Redesigning a minibinder against the phosphocarrier protein HPr

A loop histidine, the residue on which HPr carries its phosphoryl group, marked this binding site. The target was HPr from Eubacteriales, and the binder was a helical protein of 86 residues. Every structure here was computed, and each verdict on binding came from a prediction about the interface, with nothing measured.

Target sequence: MQETFEFVVSNPMGLHANIADQLARTASLYQSDFTLNYDGRTVNLKSVMGVISLGVPQKARLSIVVSGDDAKAGIAALTKKIQELAL

Starting binder: MSVAERVRAALRRVRSVLERAVEEANSGAETLREMARELKENAAWLRRFMESVADEIDEETRGHLAGRLHSLEYAHRLIKREAAEQ

This is the structural model for those sequences.
């Protein structure tokens, strides 16, 4: 199963370390692979270091590809976390 | 250089440092200790840069720089811990 989610970052500090950590922790609850795509670059969303190295700013358009047997549940949880963080 | 050009240069510098930290994360202790020092030095440099331009940038730019500073500090703590575990 493969699911894709796109969003625009509204957080003034972008995907900084605290945000990246929360997203990685959420993604790590699922067996699926989570790939974050930004500006032609890809990283494992479960890797905080990978995510922060992208330097994702406010207003950036991102896509996240989730692949695995629990991908649908994973996307749902990630979407909820993004809303909770007001990201 | 204009403030905008200086900000873009600072962001490129920080991205480069963080990308190298990712590439070196599985290295031996000596390499990790050097990376940790570089991350700490770049965090200090970025903090001073932000202070120097504080009255010349908007809130959006300040937010982006603050986010990168936070990320450098996080990476420093993580790499330092990995080095100590070698």
């Amino acid at each position: 199963m493969q699911e894709t989610f796109e969003f625009v970052v509204s957080n003034p500090m972008g995907l900084h370390a605290n945000i990246a950590d929360q997203l990685a922790r959420t993604a790590s609850l699922y067996q699926s692979d989570f790939t974050l795509n930004y500006d032609g670059r890809t990283v494992n969303l479960k890797s905080v270091m990978g995510v922060i190295s992208l330097g994702v700013p406010q207003k950036a358009r991102l896509s996240i590809v989730v692949s695995g047997d629990d991908a649908k549940a994973g996307i749902a949880a990630l979407t909820k976390k993004i809303q909770e963080l007001a990201l | 250089m204009s403030v905008a050009e200086r900000v873009r240069a600072a962001l490129r510098r920080v991205r480069s440092v963080l990308e190298r930290a990712v590439e070196e994360a599985n290295s031996g202790a000596e390499t990790l200790r050097e990376m940790a020092r570089e991350l700490k030095e770049n965090a200090a440099w970025l903090r001073r840069f932000m202070e120097s331009v504080a009255d010349e940038i908007d809130e959006e730019t300040r937010g982006h720089l603050a986010g990168r500073l936070h990320s450098l500090e996080y990476a420093h703590r993580l790499i330092k811990r990995e080095a100590a575990e070698q």

The binder's helix 3 ran past that histidine, target H16, and reached from target K59 to M49. Helix 1 met target R41, M49, I52 and S53. Each variant was compared with the parent sequence, the best design up to that point, and all replacements were in the binder.

1. H70N was predicted to be strongly beneficial. Like the histidine, this helix 3 asparagine lay against target M13 and H16, but it also hydrogen-bonded to the backbone of target A17. That bond may have helped in this background, although binder L18 lost touch with target I52. The variant became the parent sequence.

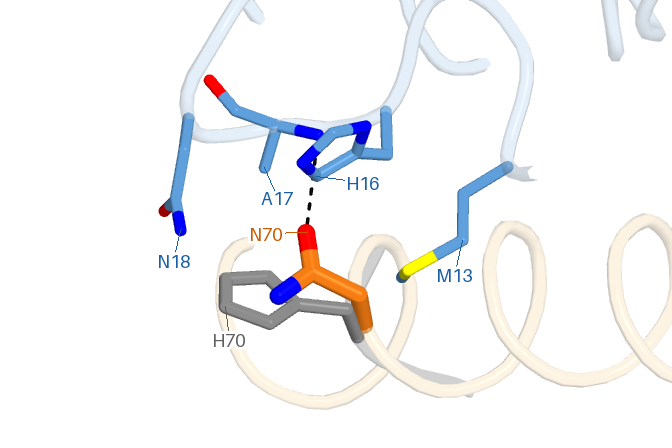
H70N beside target M13, H16, A17 and N18, with the old side chain gray, the new one orange and the target blue. Each close-up shows one of several predicted models, with close polar atoms joined by dashes; some don't hold up in repeat predictions, and the text doesn't count them.

2. Together, E60R and Y74Q were predicted to be strongly deleterious. In helix 3, R60 gave up the glutamate's salt bridge to target K59. Q74 reached target H16 and the A17 backbone, but lost the tyrosine's packing against A17, V48 and I52, and the binder shifted. Either replacement could have been responsible.

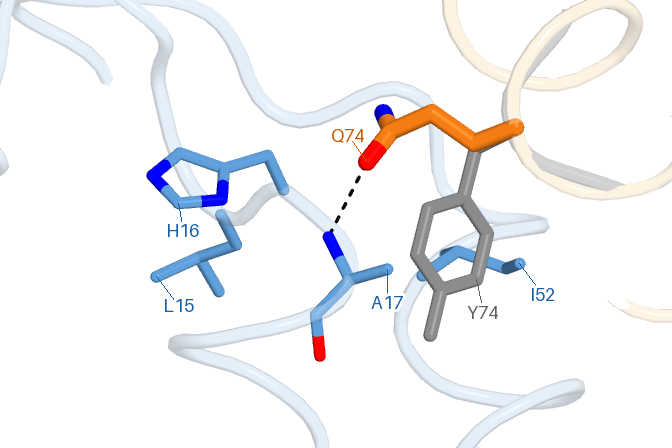
Y74Q near target L15, H16, A17 and I52, with the old binder laid onto the new pose.

3. The prediction for N70L was deleterious. Leucine still rested against target M13 and H16, but its hydrocarbon side chain could not bond to the A17 backbone. Nonpolar contact alone apparently fell short here.

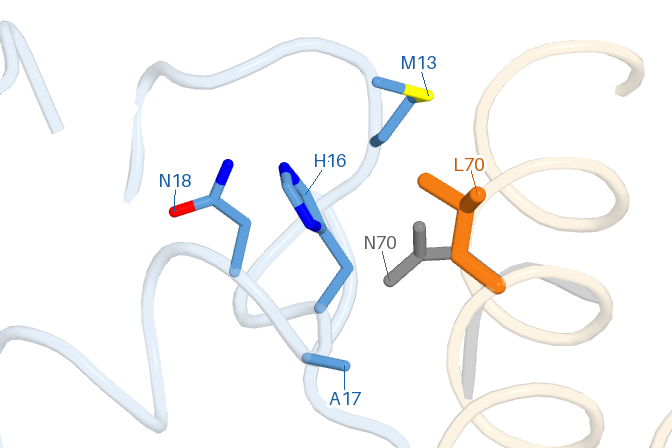
N70L with target M13, H16, A17 and N18.

4. G67N with S71A, both in helix 3, was predicted to be neutral. Where glycine had only grazed the target, N67 bonded to the M13 backbone, and A71 kept serine's contact with target I52. However, binder A66 let go of target M13, and binder N70 of target H16. Gains and losses may have cancelled, and the parent sequence stayed.

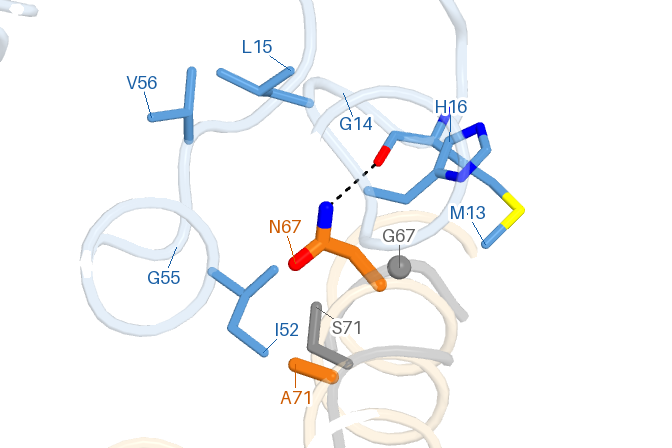
G67N and S71A among target M13, G14, L15, H16, I52, G55 and V56.

5. Pairing V22H with R77E also gave a neutral prediction. In helix 1, H22 kept valine's contact with target M49 and extended to G50. Position 77, in helix 3, had no lasting contact with either charge. Neither replacement was kept.

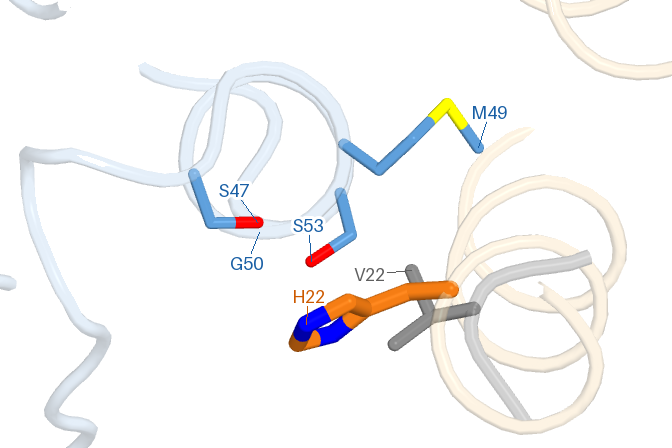
V22H near target S47, M49, G50 and S53.

6. L18F plus A75P was predicted to be severely deleterious. Binder L18 had touched target S53 from helix 1, and A75 had touched target M49 from helix 3, but the variant could not be placed reliably. Proline tends to disrupt helices and phenylalanine needs more room, so either was a plausible cause.

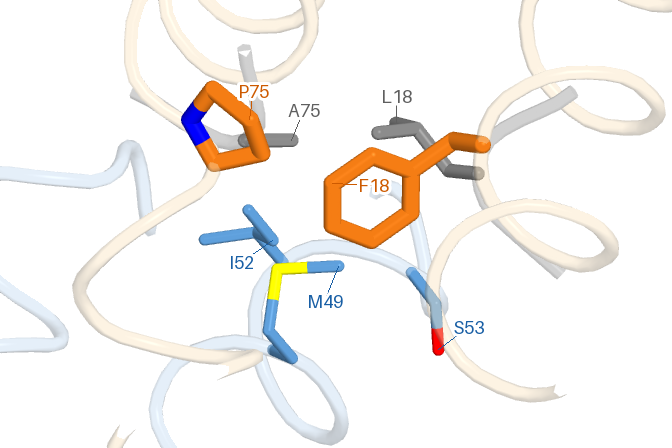
A75P and L18F near target M49, I52 and S53, with the variant laid onto the earlier pose.

7. For H64Q with A75R, the prediction was strongly deleterious. In the parent sequence, helix 3 residue H64 leaned on target P57, and A75 on target M49. No dependable binding pose emerged for the variant. A long, charged arginine may have fitted poorly against the methionine, though its effect was not isolated.

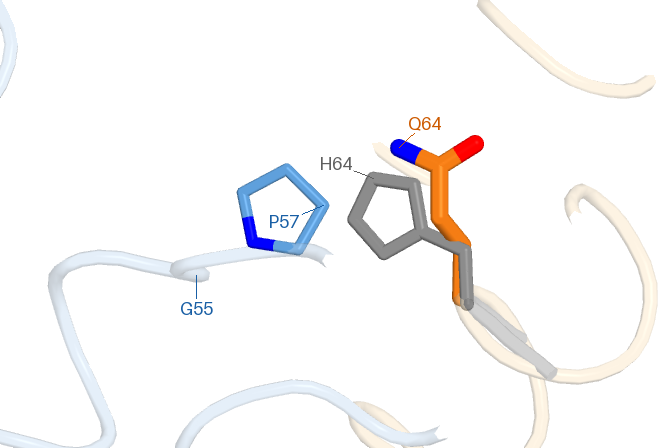
H64Q near target G55 and P57, with the variant laid onto the earlier pose.

8. R15W, in helix 1, was predicted to be markedly deleterious. Tryptophan removed a positive charge from beside target R41, stayed against that residue and bonded to the target S53 backbone. Binder E60 lost its packing against target K59, but these contacts did not readily explain so large a setback.

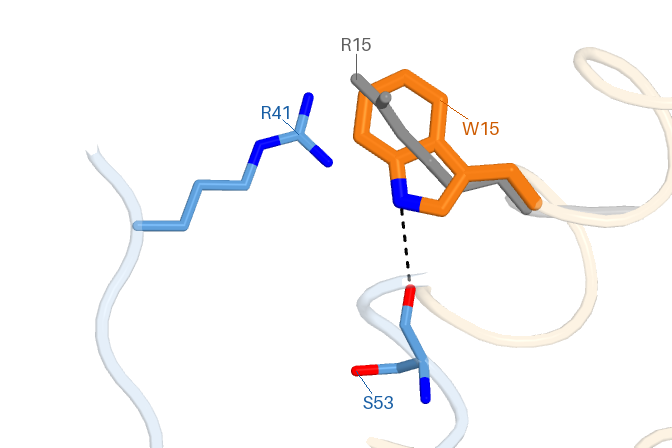
R15W beside target R41 and S53.

9. On its own, Y74E was predicted to be strongly deleterious. Glutamate touched target H16 and A17 and bonded to the A17 backbone, but abandoned V48 and I52. The binder shifted, separating its E60 from target K59 and its H64 from target P57. The aromatic ring probably seated the helix on this nonpolar patch.

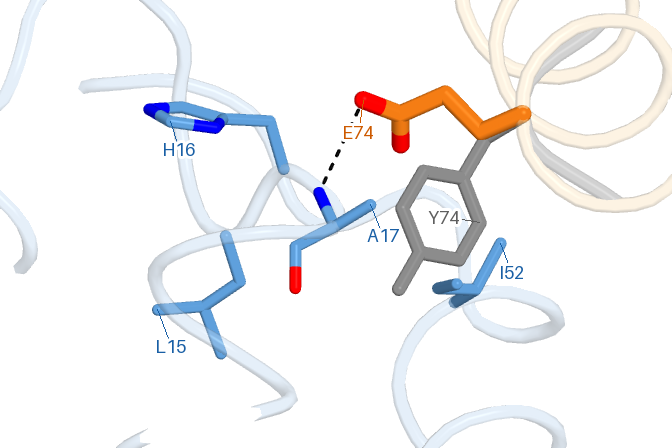
Y74E near target L15, H16, A17 and I52, with the old binder laid onto the new pose.

10. N70M was predicted to be deleterious. Methionine preserved the contacts with target M13 and H16 but lost the bond to the A17 backbone. Its flexibility seemingly could not make up for the missing polar group.

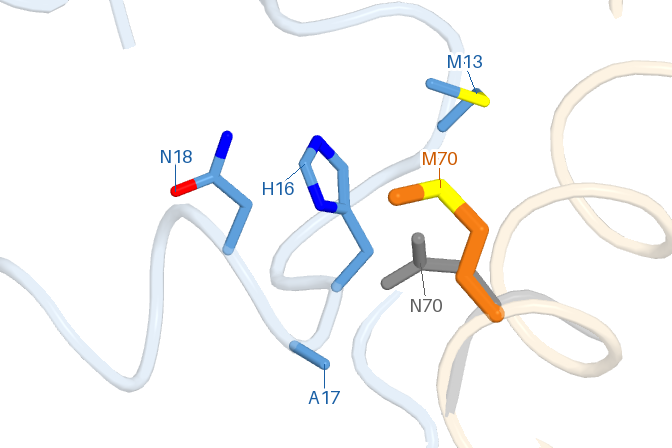
N70M with target M13, H16, A17 and N18.

11. With N70Y, the predicted effect was strongly deleterious. Tyrosine also met target M13 and H16 without bonding to A17, and binder E60 no longer lay against target K59. The large ring may have been awkward beside this loop.

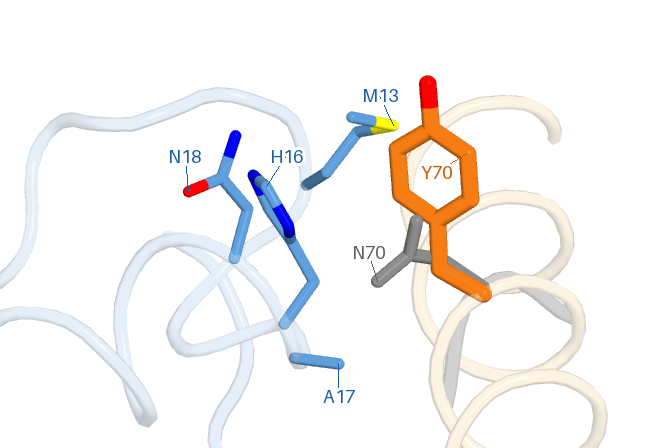
N70Y with target M13, H16, A17 and N18.

12. S71N was predicted to be beneficial. Asparagine retained serine's contact with target I52 and added a hydrogen bond to the target A17 backbone, probably thanks to its longer reach. Binder N70 now also bonded to the target N18 backbone, and binder E19 regained its original salt bridge with target R41. This became the parent sequence.

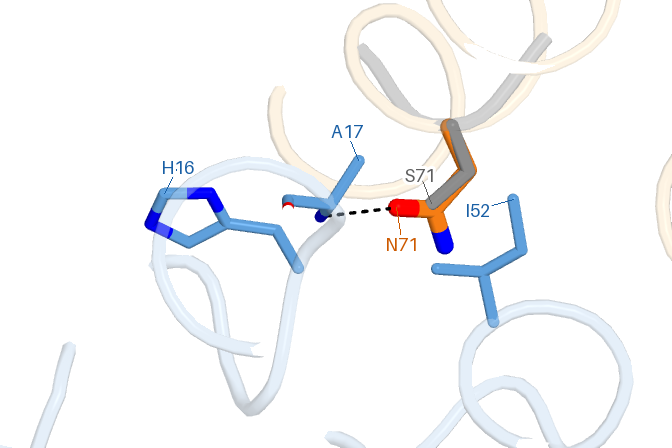
S71N beside target H16, A17 and I52.

13. A75L drew a strongly deleterious prediction. Leucine kept alanine's contact with target M49 and added I52, while binder L18 came away from target S53. Extra bulk may have wedged the surfaces apart, which would fit the earlier variants containing proline or arginine here.

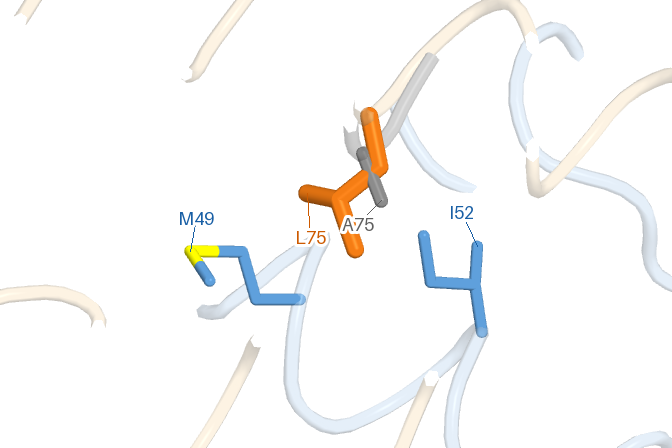
A75L against target M49 and I52.

14. The combination of L18A and R68A was predicted to be deleterious. A18 still touched target S53, but in helix 3, A68 lost both the arginine's packing against target G55 and its bond to that residue's backbone. Binder N70 also lost its bond to target N18. The contacts pointed toward R68A, although neither replacement was tried alone.

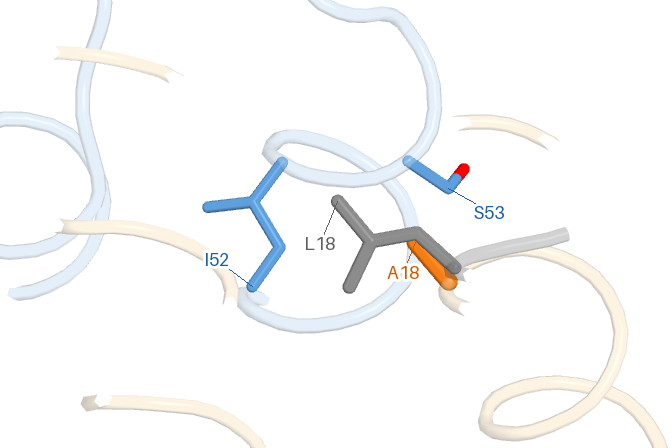
L18A beside target I52 and S53.

15. G67T with Y74R was predicted to be severely deleterious. Binder G67 had skimmed target M13 and H16, while Y74 had covered target A17 and V48 and hydrogen-bonded to D21. The variant's placement was too uncertain to read contacts from. Losing the tyrosine was a likely factor, but the branched threonine could also have interfered.

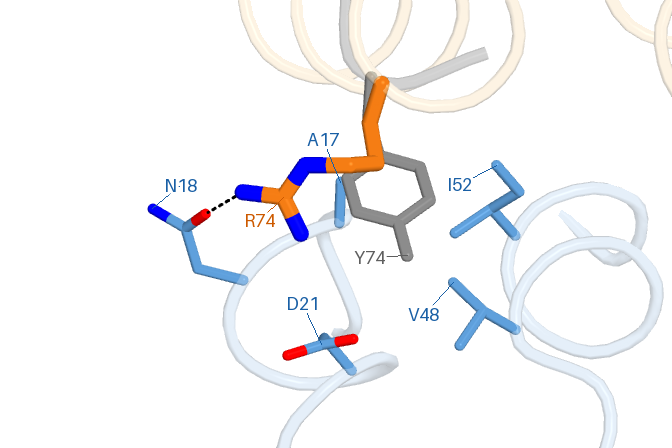
Y74R near target A17, N18, D21, V48 and I52.

16. H64N and L78F were jointly predicted to be beneficial. N64 stayed against target P57 and added a bond to the Q58 backbone, while F78, late in helix 3, took over leucine's contact with target M49. Binder E60 gained packing and a backbone hydrogen bond with target Q58, and binder Y74 reached target M49. Both ends of the interface seemed better engaged, so the credit could not be divided. Both replacements entered the parent sequence.

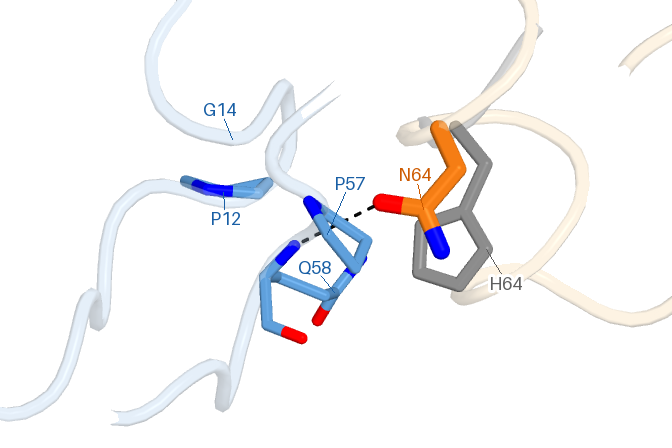
H64N near target P12, G14, P57 and Q58.

17. The reversion N70H was predicted to be neutral. Histidine kept the contacts with target M13 and H16 but lost the bonds to the A17 and N18 backbone, while binder N71 gained contact with target H16. Perhaps N71, with its own bond to target A17, now made the asparagine at 70 less important. The parent sequence was retained.

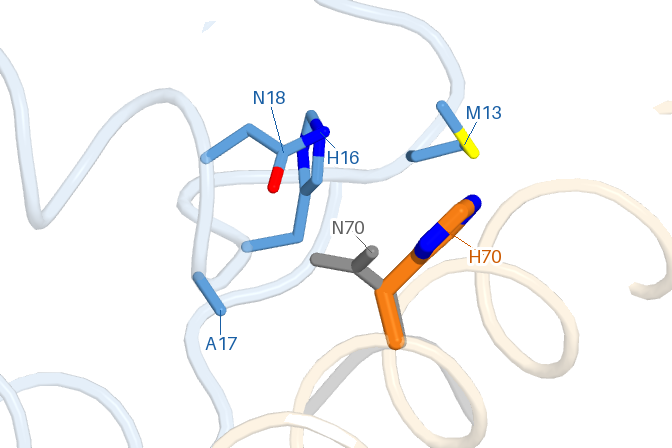
N70H with target M13, H16, A17 and N18.

The best design was variant 16, carrying H64N, H70N, S71N and L78F. It was predicted to bind far better than the starting binder, and its interface was modelled with confidence.

Final binder: MSVAERVRAALRRVRSVLERAVEEANSGAETLREMARELKENAAWLRRFMESVADEIDEETRGNLAGRLNNLEYAHRFIKREAAEQ

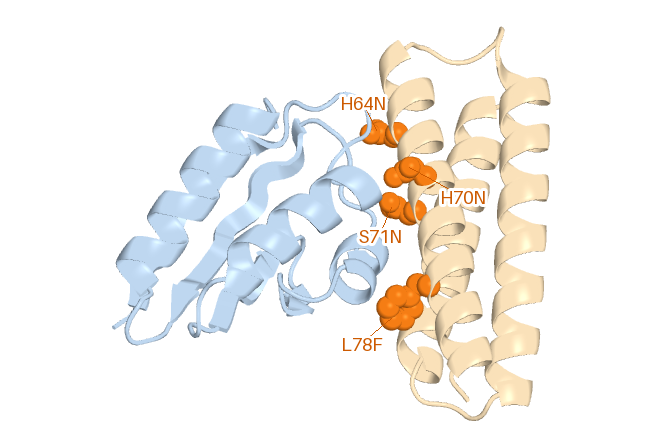
The final complex, with the target pale blue, the binder pale orange and the side chains that differ from the start as orange spheres.

Against this target, the predictions favored a helix 3 that combined compact polar side chains with well-fitted nonpolar ones. Asparagines at binder 70 and 71 suited the target backbone at A17 and N18, with histidine tolerated at 70 in the final background. Tyrosine was preferred at binder 74, over target A17, V48 and M49, and a small alanine at 75. N64 beside target P57 and Q58 and F78 against target M49 were favored as a pair. Binder E60 and R68, facing target K59 and G55, looked worth keeping, though neither was changed alone. Helix 1 supplied nonpolar contacts through L18 and V22 and a salt bridge through E19.

The predictions argued against leucine, methionine or tyrosine at binder 70, glutamate at 74, bulk at 75 and tryptophan at 15. A new hydrogen bond or extra packing was not enough when it came at the cost of contacts the binder already had.